A tryptophan on a helix is the landmark of this site on the target, a DUF2241 domain-containing protein. Beside it lie nonpolar strand residues and loops carrying charged and aromatic side chains. The binder is a helical minibinder of 82 residues. All structures and outcomes here are computed predictions, and none has been measured.

Target sequence: MSQLVGHPGELSLAKLLATLTATLHPALYVFAVVRDDESKLPPWSKVQMLFREADSEGVTVILTQEDAEASGLEYCFPCRKITLDVTSSLDAVGFIAVVATRLAAHGMGVNPISGFYHDHLFVPQGREEDAMRIIAELAEEKRKETGLQG

Starting design: MSPAEEKLEEYRELLKGPEFQIWVALVDMNLKFQGLIGGDPELSRLMDEATKASGEKNWEKVRSRMYQAIDLALEIIRKQQQ

Backbone model:
């Protein structure tokens, strides 16, 4: 074997999948539109994510259904937030893709969001228990494949 | 100019606008710069004051504190690049 072994990203992904854990958050979230209406600007601390689109009349935010209603916002896609816990965020891109693909194989459409510190999945309300089970099964399969003990 | 500095300058441009644009800058800076803000007590104080002002709908005070916060954030980032 040469002095070079596989690059860090490849090795880190295998370990991240084998050590995958996830946290299901208790709140019900929605995707909402915030427009130029001072009376409908939610407090920043209630906003999980903000997307600005060129030429749009507003911004898209993710916040709880309760907070969207309190601010009088139009919203859609009731969903639950799952945070993927990893030992290193550097390999998160390949990591979230594997998880999202496994969920898709079970007929689950999800909205994966890569944050600076963690990856998150927003799964449809009603599918959160299935999503958590599938994620746990994926981690166990990868532990067996890599020889790591849980 | 680094991507972080470019983003901070974008917030400065948003702050020239009406309340909605000030609110966008406030939200995005808090979400995107959490680590920097949390690592500096004065930057944290400025952002907390901007947050309190936003709850009072005092958008001029939000703008004022955000300008100060952006200046400090840029200073911190540039020192780290040395």
């Amino acid at each position: 074997m040469s002095q070079l072994v596989g690059h860090p990203g490849e090795l880190s992904l295998a370990k991240l999948l084998a050590t995958l854990t996830a946290t299901l958050h208790p709140a019900l979230y929605v995707f909402a539109v915030v427009r130029d209406d001072e009376s409908k600007l939610p407090p920043w601390s209630k906003v999980q994510m903000l997307f600005r689109e060129a030429d749009s009349e507003g911004v898209t935010v993710i916040l709880t259904q309760e907070d969207a209603e309190a601010s009088g916002l139009e919203y859609c896609f009731p969903c639950r937030k799952i945070t993927l816990d990893v030992t290193s965020s550097l390999d998160a891109v390949g990591f979230i893709a594997v998880v999202a693909t496994r969920l898709a194989a079970h007929g689950m459409g999800v909205n994966p969001i890569s944050g600076f510190y963690h990856d998150h999945l927003f799964v449809p309300q009603g599918r959160e228990e299935d999503a958590m089970r599938i994620i746990a099964e994926l981690a166990e399969e990868k532990r067996k494949e890599t020889g790591l003990q849980g | 100019m680094s991507p972080a500095e470019e983003k901070l300058e974008e917030y400065r441009e948003l702050l020239k606008g009406p309340e909605f644009q000030i609110w966008v800058a406030l939200v995005d800076m808090n979400l995107k710069f959490q680590g920097l803000i949390g690592g500096d007590p004065e930057l944290s104080r400025l952002m907390d004051e901007a947050t309190k002002a936003s709850g009072e709908k005092n958008w001029e005070k939000v703008r004022s504190r955000m300008y100060q916060a952006i200046d400090l954030a840029l200073e911190i980032i540039r020192k780290q690049q040395q």

At the start, the binder's second helix lays Phe20, Trp23, Val24, Val27 and Leu31 across the site, while its Leu26, Asn30 and Thr51 meet that tryptophan, target Trp44. Every swap is in the binder, and each design is built on and compared with the parent, the best design so far.

How does the starting design fare with phenylalanine in place of Leu14, methionine in place of Phe20 and serine in place of Asn30?

Result: It scores far below the parent, and no reliable pose emerges. Phe20 had rested against target Val34, Arg35, Asp36 and Val59, and Asn30 against target Trp44, while Leu14 only grazed target Arg52. Losing the ring at 20 is a plausible cause, though the swaps cannot be separated.

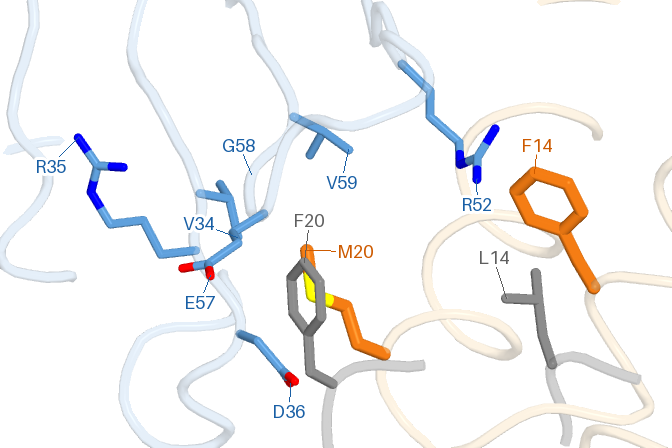
Methionine in place of Phe20 and phenylalanine in place of Leu14 near target Val34, Arg52 and Val59, with old side chains gray, new ones orange and target residues blue. Here and below, any dashes link polar atoms that lie close in one sampled model; the discussion ignores those that don't recur across predictions.

What happens with histidine in place of Asn30, glutamate in place of Gly38 and aspartate in place of Gly55?

Result: This design scores above the parent, and all three swaps carry forward. His30 lies against target Trp44 as asparagine did, and neither new acid makes a lasting contact. A ring beside the tryptophan may help, as may replacing flexible glycines in helices.

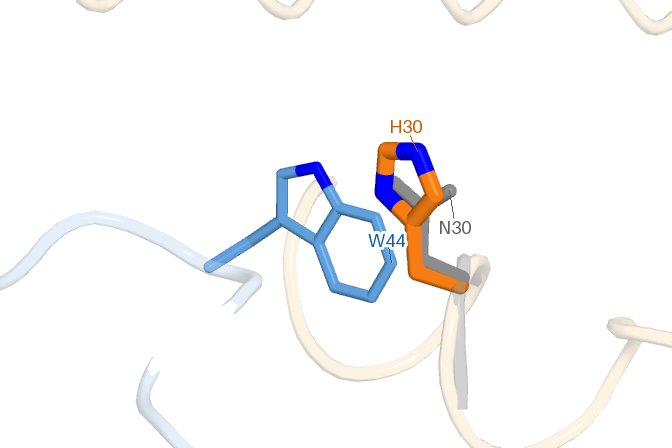
Histidine in place of Asn30, beside target Trp44.

What does methionine in place of Thr51 do on the third helix?

Result: The design scores above the parent and succeeds it. Methionine gives up threonine's hydrogen bond to target Trp44 but stays against the ring, which its longer chain probably covers better. Binder Asp55 now hydrogen-bonds to that tryptophan, and binder Glu10 forms a salt bridge with target Arg52.

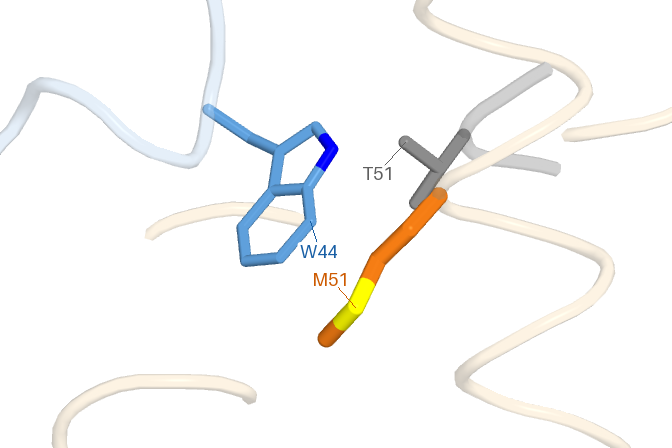
Methionine in place of Thr51, beside target Trp44.

How do methionine in place of Leu14 and proline in place of Glu19 fare?

Result: The design scores about level with the parent, which stays. Methionine meets target Arg52 as leucine did. Proline replaces a like-charge pairing with target Glu38 by simple contact, without evident benefit here.

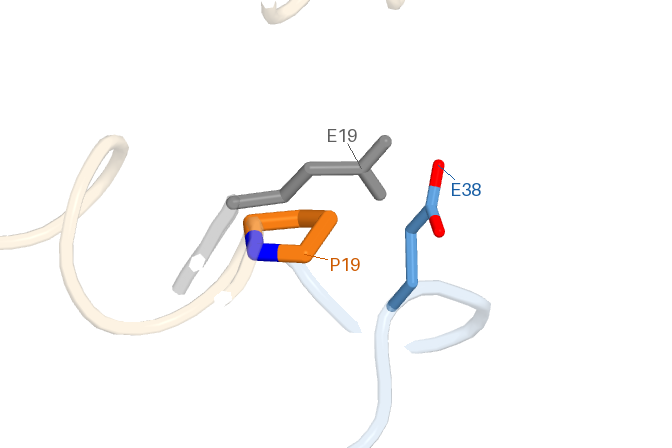
Proline in place of Glu19, beside target Glu38.

What follows from isoleucine in place of Val24, histidine in place of Lys32 and leucine in place of the binder's Glu38?

Result: The score hardly moves, and the parent stands. Isoleucine keeps valine's contacts with target Arg52 and Val59, and histidine loses only glancing ones. Leucine leans on target Tyr117 where glutamate made a hydrogen bond, suggesting that this edge accepts either chemistry.

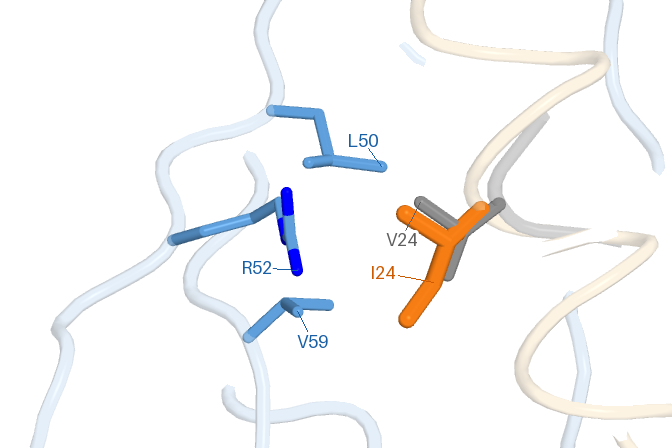
Isoleucine in place of Val24, with target Leu50, Arg52 and Val59.

What about methionine in place of Asp28, tryptophan in place of Gln34 and leucine in place of Met51?

Result: This design scores far below the parent and cannot be placed on the target with confidence. The old residues brushed target Leu50 and lay against target Tyr117 and Trp44, respectively. Bulk at 34 or branching at 51 may fit poorly, but no single swap can be blamed.

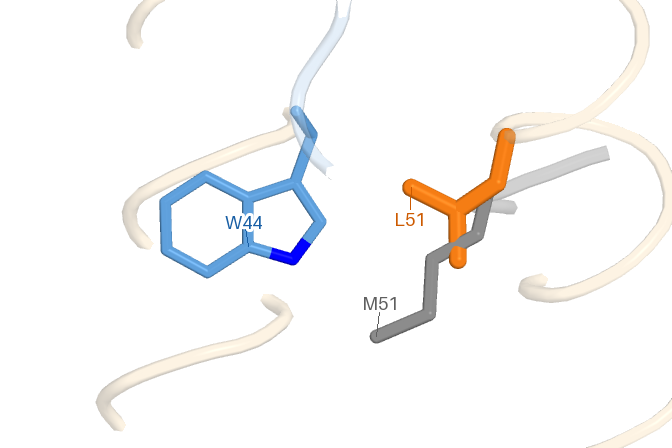
Leucine in place of Met51, beside target Trp44.

Where does a design land with lysine in place of Val27 and phenylalanine in place of Met51?

Result: It scores far below the parent, with no dependable pose. Val27 had nestled among target Trp44, Val47 and Leu50, where burying a charge is probably costly. A rigid ring at 51 could also crowd the tryptophan.

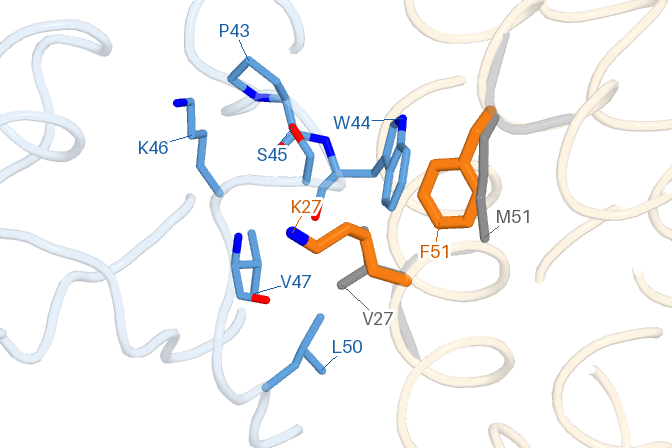
Lysine in place of Val27 and phenylalanine in place of Met51, overlaid on the parent's pose near target Trp44, Val47 and Leu50.

What comes of serine in place of Leu31 and valine in place of Gln34?

Result: The pair scores far below the parent. Serine loses leucine's hold on target Gln48 and Met49, and valine only skims target Phe116 where glutamine lay against target Tyr117. The shorter side chains seem unable to reach this end of the site.

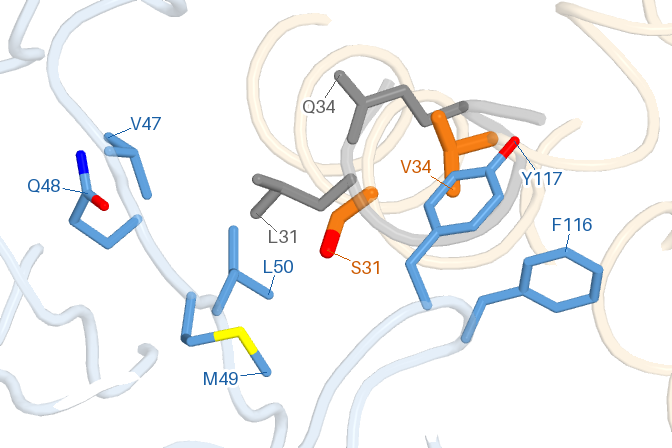
Serine in place of Leu31 and valine in place of Gln34, near target Gln48, Met49, Phe116 and Tyr117.

How does glutamate in place of both Gly35 and Asp55 compare?

Result: It scores roughly even with the parent and is not kept. Glu35 settles against target Phe116, which glycine scarcely reached. Glu55 preserves the hydrogen bond to target Trp44 and also touches its ring, so either acid appears to serve.

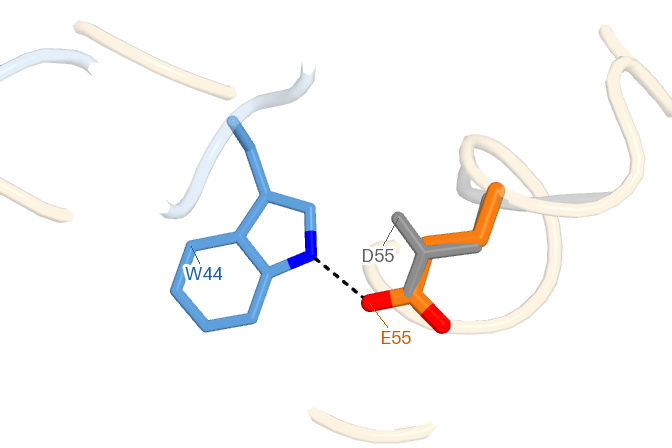
Glutamate in place of Asp55, beside target Trp44.

What happens with proline in place of Glu19 and tyrosine in place of Phe20?

Result: The design scores above the parent and takes over. Tyrosine keeps the contacts with target Val34, Arg35 and Asp36, adds target Leu41, and trades contact with target Gly58 and Val59 for a hydrogen bond to the latter's backbone. Proline again removes a negative charge near target Glu38, which accepts a hydrogen bond from binder Trp59. The gain may depend on both swaps.

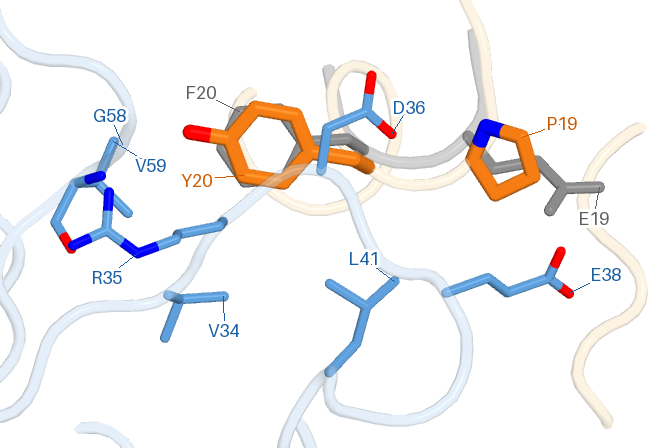
Tyrosine in place of Phe20 and proline in place of Glu19, near target Val34, Glu38, Leu41 and Val59.

What is the effect of asparagine in place of Tyr20?

Result: This swap scores below the parent. Asparagine touches only target Asp36, losing the ring's other contacts and the backbone hydrogen bond. A small polar group evidently cannot stand in for a broad aromatic surface.

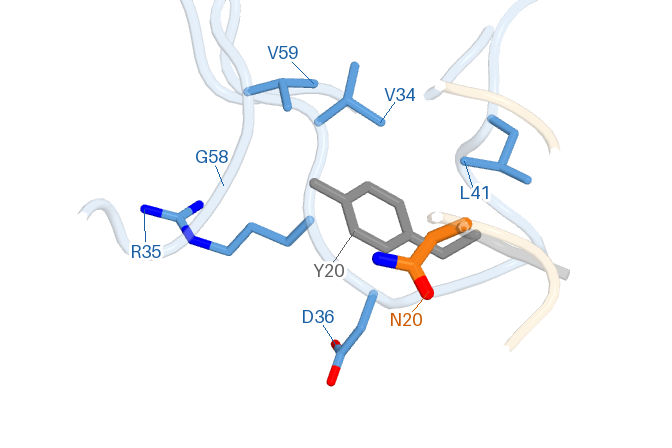
Asparagine in place of Tyr20, with target Val34, Arg35, Asp36, Leu41 and Val59.

How does isoleucine in place of Gln34 fare?

Result: It scores on a par with the parent, so glutamine stays. Isoleucine rests on target Phe116, which glutamine only brushes in this parent, while binder Tyr20 loses touch with target Leu41. Extra nonpolar contact at this edge seems to add little.

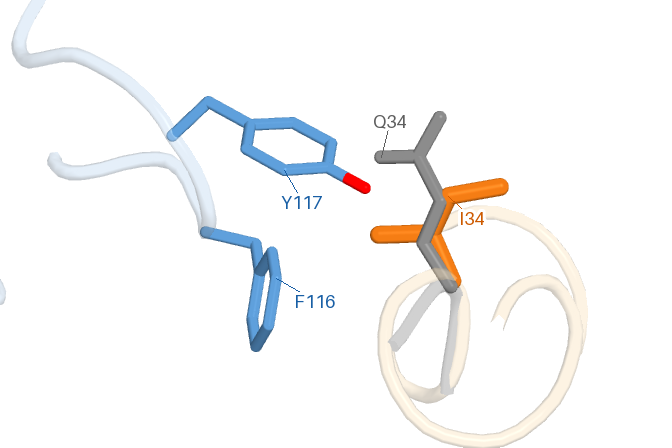
Isoleucine in place of Gln34, beside target Phe116 and Tyr117.

What do methionine in place of Leu14 and alanine in place of Met51 do together?

Result: They score below the parent. Position 14 still meets target Arg52 and position 51 still meets target Trp44, but some contacts with target Leu41, Gln48 and Leu50 slip elsewhere. Since Met14 was tolerated earlier, the likelier cause is alanine, which offers the tryptophan just a methyl group.

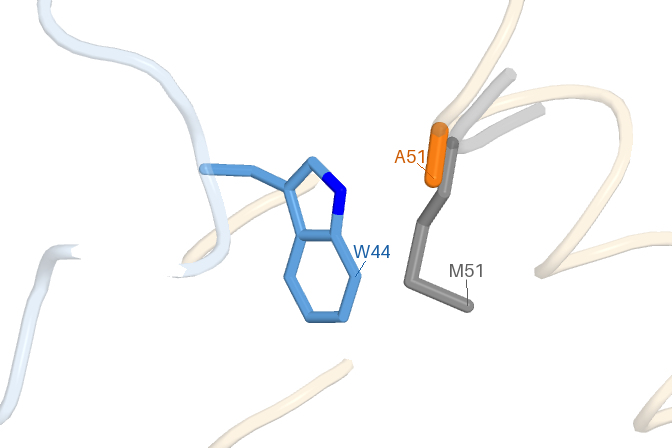
Alanine in place of Met51, beside target Trp44.

What about phenylalanine in place of Asp55?

Result: The design scores far below the parent, and its pose becomes uncertain. Phenylalanine cannot accept the hydrogen bond from target Trp44. The starting design held a pose with glycine here, so the ring's bulk probably matters beyond the lost bond.

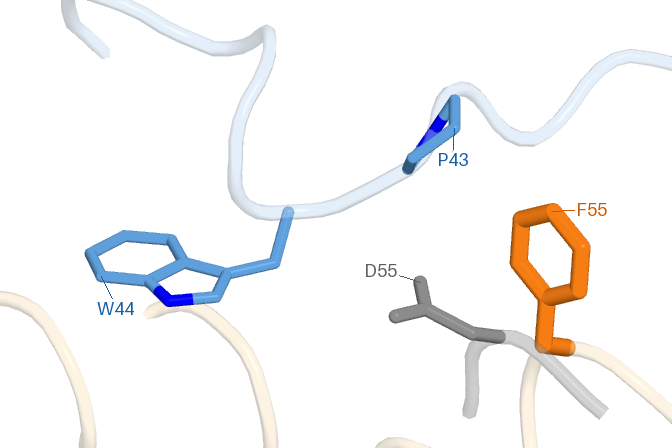
Phenylalanine in place of Asp55, near target Pro43 and Trp44.

How does aspartate in place of Glu10, on the first helix, compare?

Result: It scores much the same as the parent, which is retained. The shorter acid still forms the salt bridge with target Arg52, suggesting that exact length matters little here.

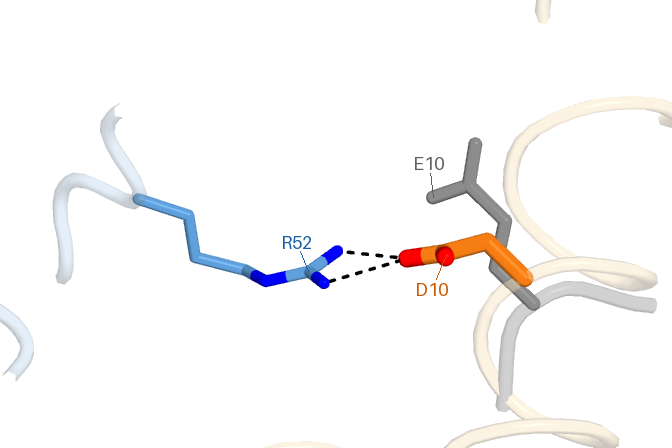
Aspartate in place of Glu10, beside target Arg52.

What follows from phenylalanine in place of Tyr20 and lysine in place of Met51?

Result: The design scores about level with the parent, and neither swap is kept. Phenylalanine fills tyrosine's niche without its hydrogen bond. Lysine lies along target Trp44, presumably using its hydrocarbon stem as methionine does, while binder Asp55 loses its bond to that residue. Neither hydrogen bond looks indispensable.

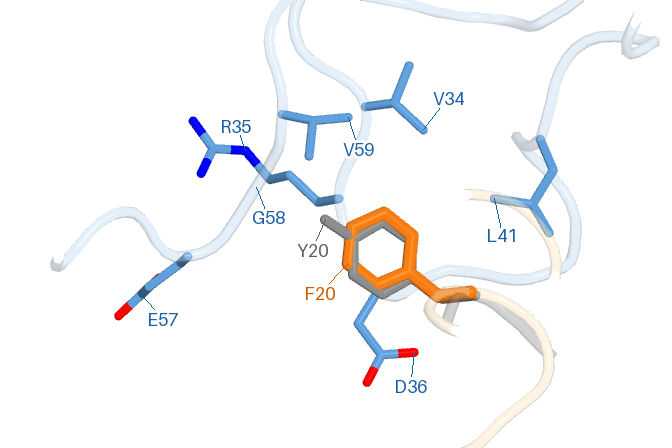
Phenylalanine in place of Tyr20, with target Val34, Arg35, Asp36, Leu41, Gly58 and Val59.

Where do tryptophan in place of His30 and tyrosine in place of Leu31 put the design?

Result: It scores far below the parent. Trp30 still meets target Trp44, and Tyr31 keeps target Gln48 and Met49 but loses target Leu50, whose backbone also loses a hydrogen bond from binder Lys32. One or both larger rings may keep the helix from seating closely.

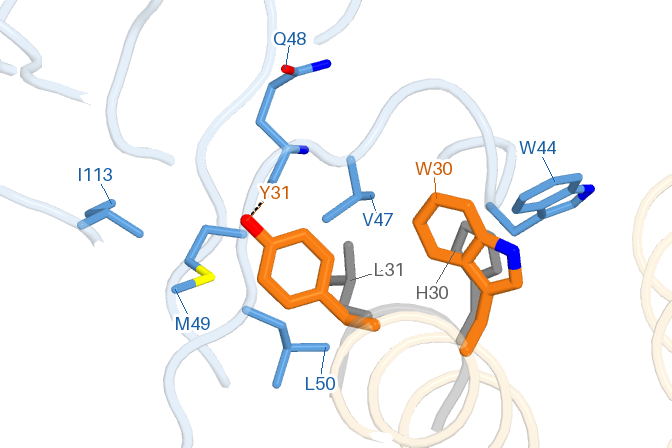
Tyrosine in place of Leu31 and tryptophan in place of His30, near target Trp44, Gln48, Met49 and Leu50.

What happens with leucine in place of Pro19 and phenylalanine in place of Leu31?

Result: This pair scores far below the parent. Leu19 adds a backbone hydrogen bond to target Glu38 and a contact with target Leu41, while Phe31 exchanges target Leu50 for target Val47. Binder Tyr20 and Val24 lose their links to target Val59, and binder His30 leaves target Trp44. A ring at 31 may be displacing the helix, though that swap is not tested alone.

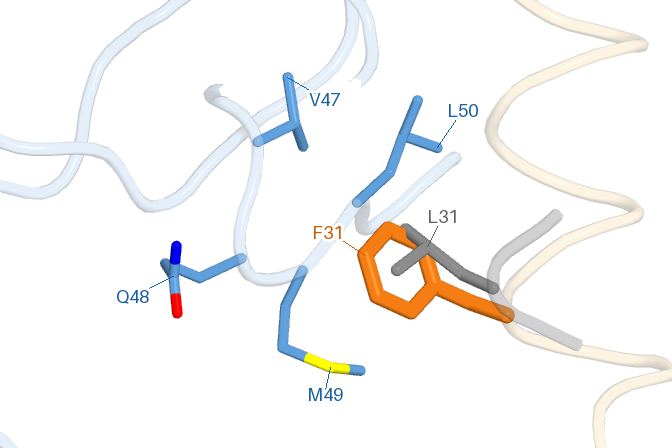
Phenylalanine in place of Leu31, with target Val47, Gln48, Met49 and Leu50.

How do alanine in place of Val24 and asparagine in place of Asp55 fare?

Result: The design scores below the parent. Where valine pressed on target Arg52 and Val59, alanine only grazes target Leu50 and Val59. Asparagine drops the hydrogen bond to target Trp44, and binder Tyr20 loses several contacts. Either swap could be loosening the fit.

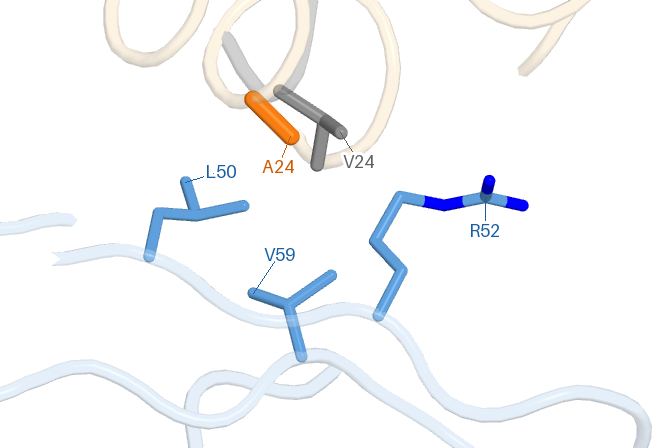
Alanine in place of Val24, with target Leu50, Arg52 and Val59.

The best design overall carries Pro19, Tyr20, His30, Glu38, Met51 and Asp55. It scores far above the start, and its interface is predicted with confidence.

Final design: MSPAEEKLEEYRELLKGPPYQIWVALVDMHLKFQGLIEGDPELSRLMDEAMKASDEKNWEKVRSRMYQAIDLALEIIRKQQQ

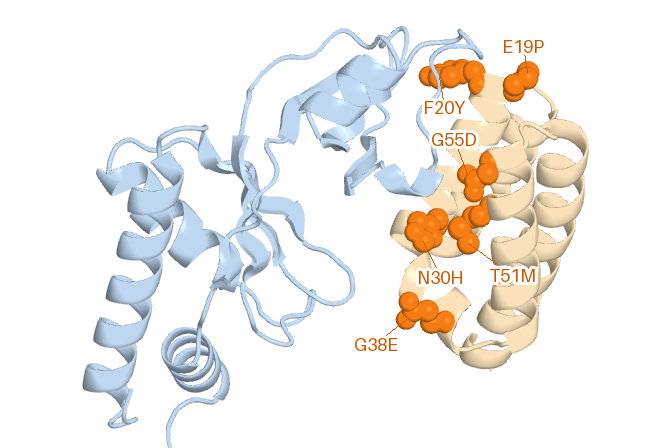
The final complex, with the target pale blue, the binder pale orange and side chains that differ from the start as orange spheres.

The predictions favor a binder helix with a closely fitted, largely nonpolar face. It needs an aromatic ring at 20, tyrosine or phenylalanine, against target Val34, Arg35 and Asp36, and valine or isoleucine at 24. Binder Trp23, never varied, and Val27 cover target Val47 and Leu50, while leucine at 31 suits target Gln48, Met49 and Leu50.

Around target Trp44, the favored set is histidine at binder position 30, a long, flexible chain such as methionine at 51, and an acid at 55. At the edges, either acid at 10 pairs with target Arg52, and proline at 19 avoids a like charge beside target Glu38.

Single swaps argue against a small polar residue at 20 and a bulky ring at 55. Less directly, combined swaps suggest avoiding a charge at 27, serine or an aromatic ring at 31, and alanine at 24 or 51.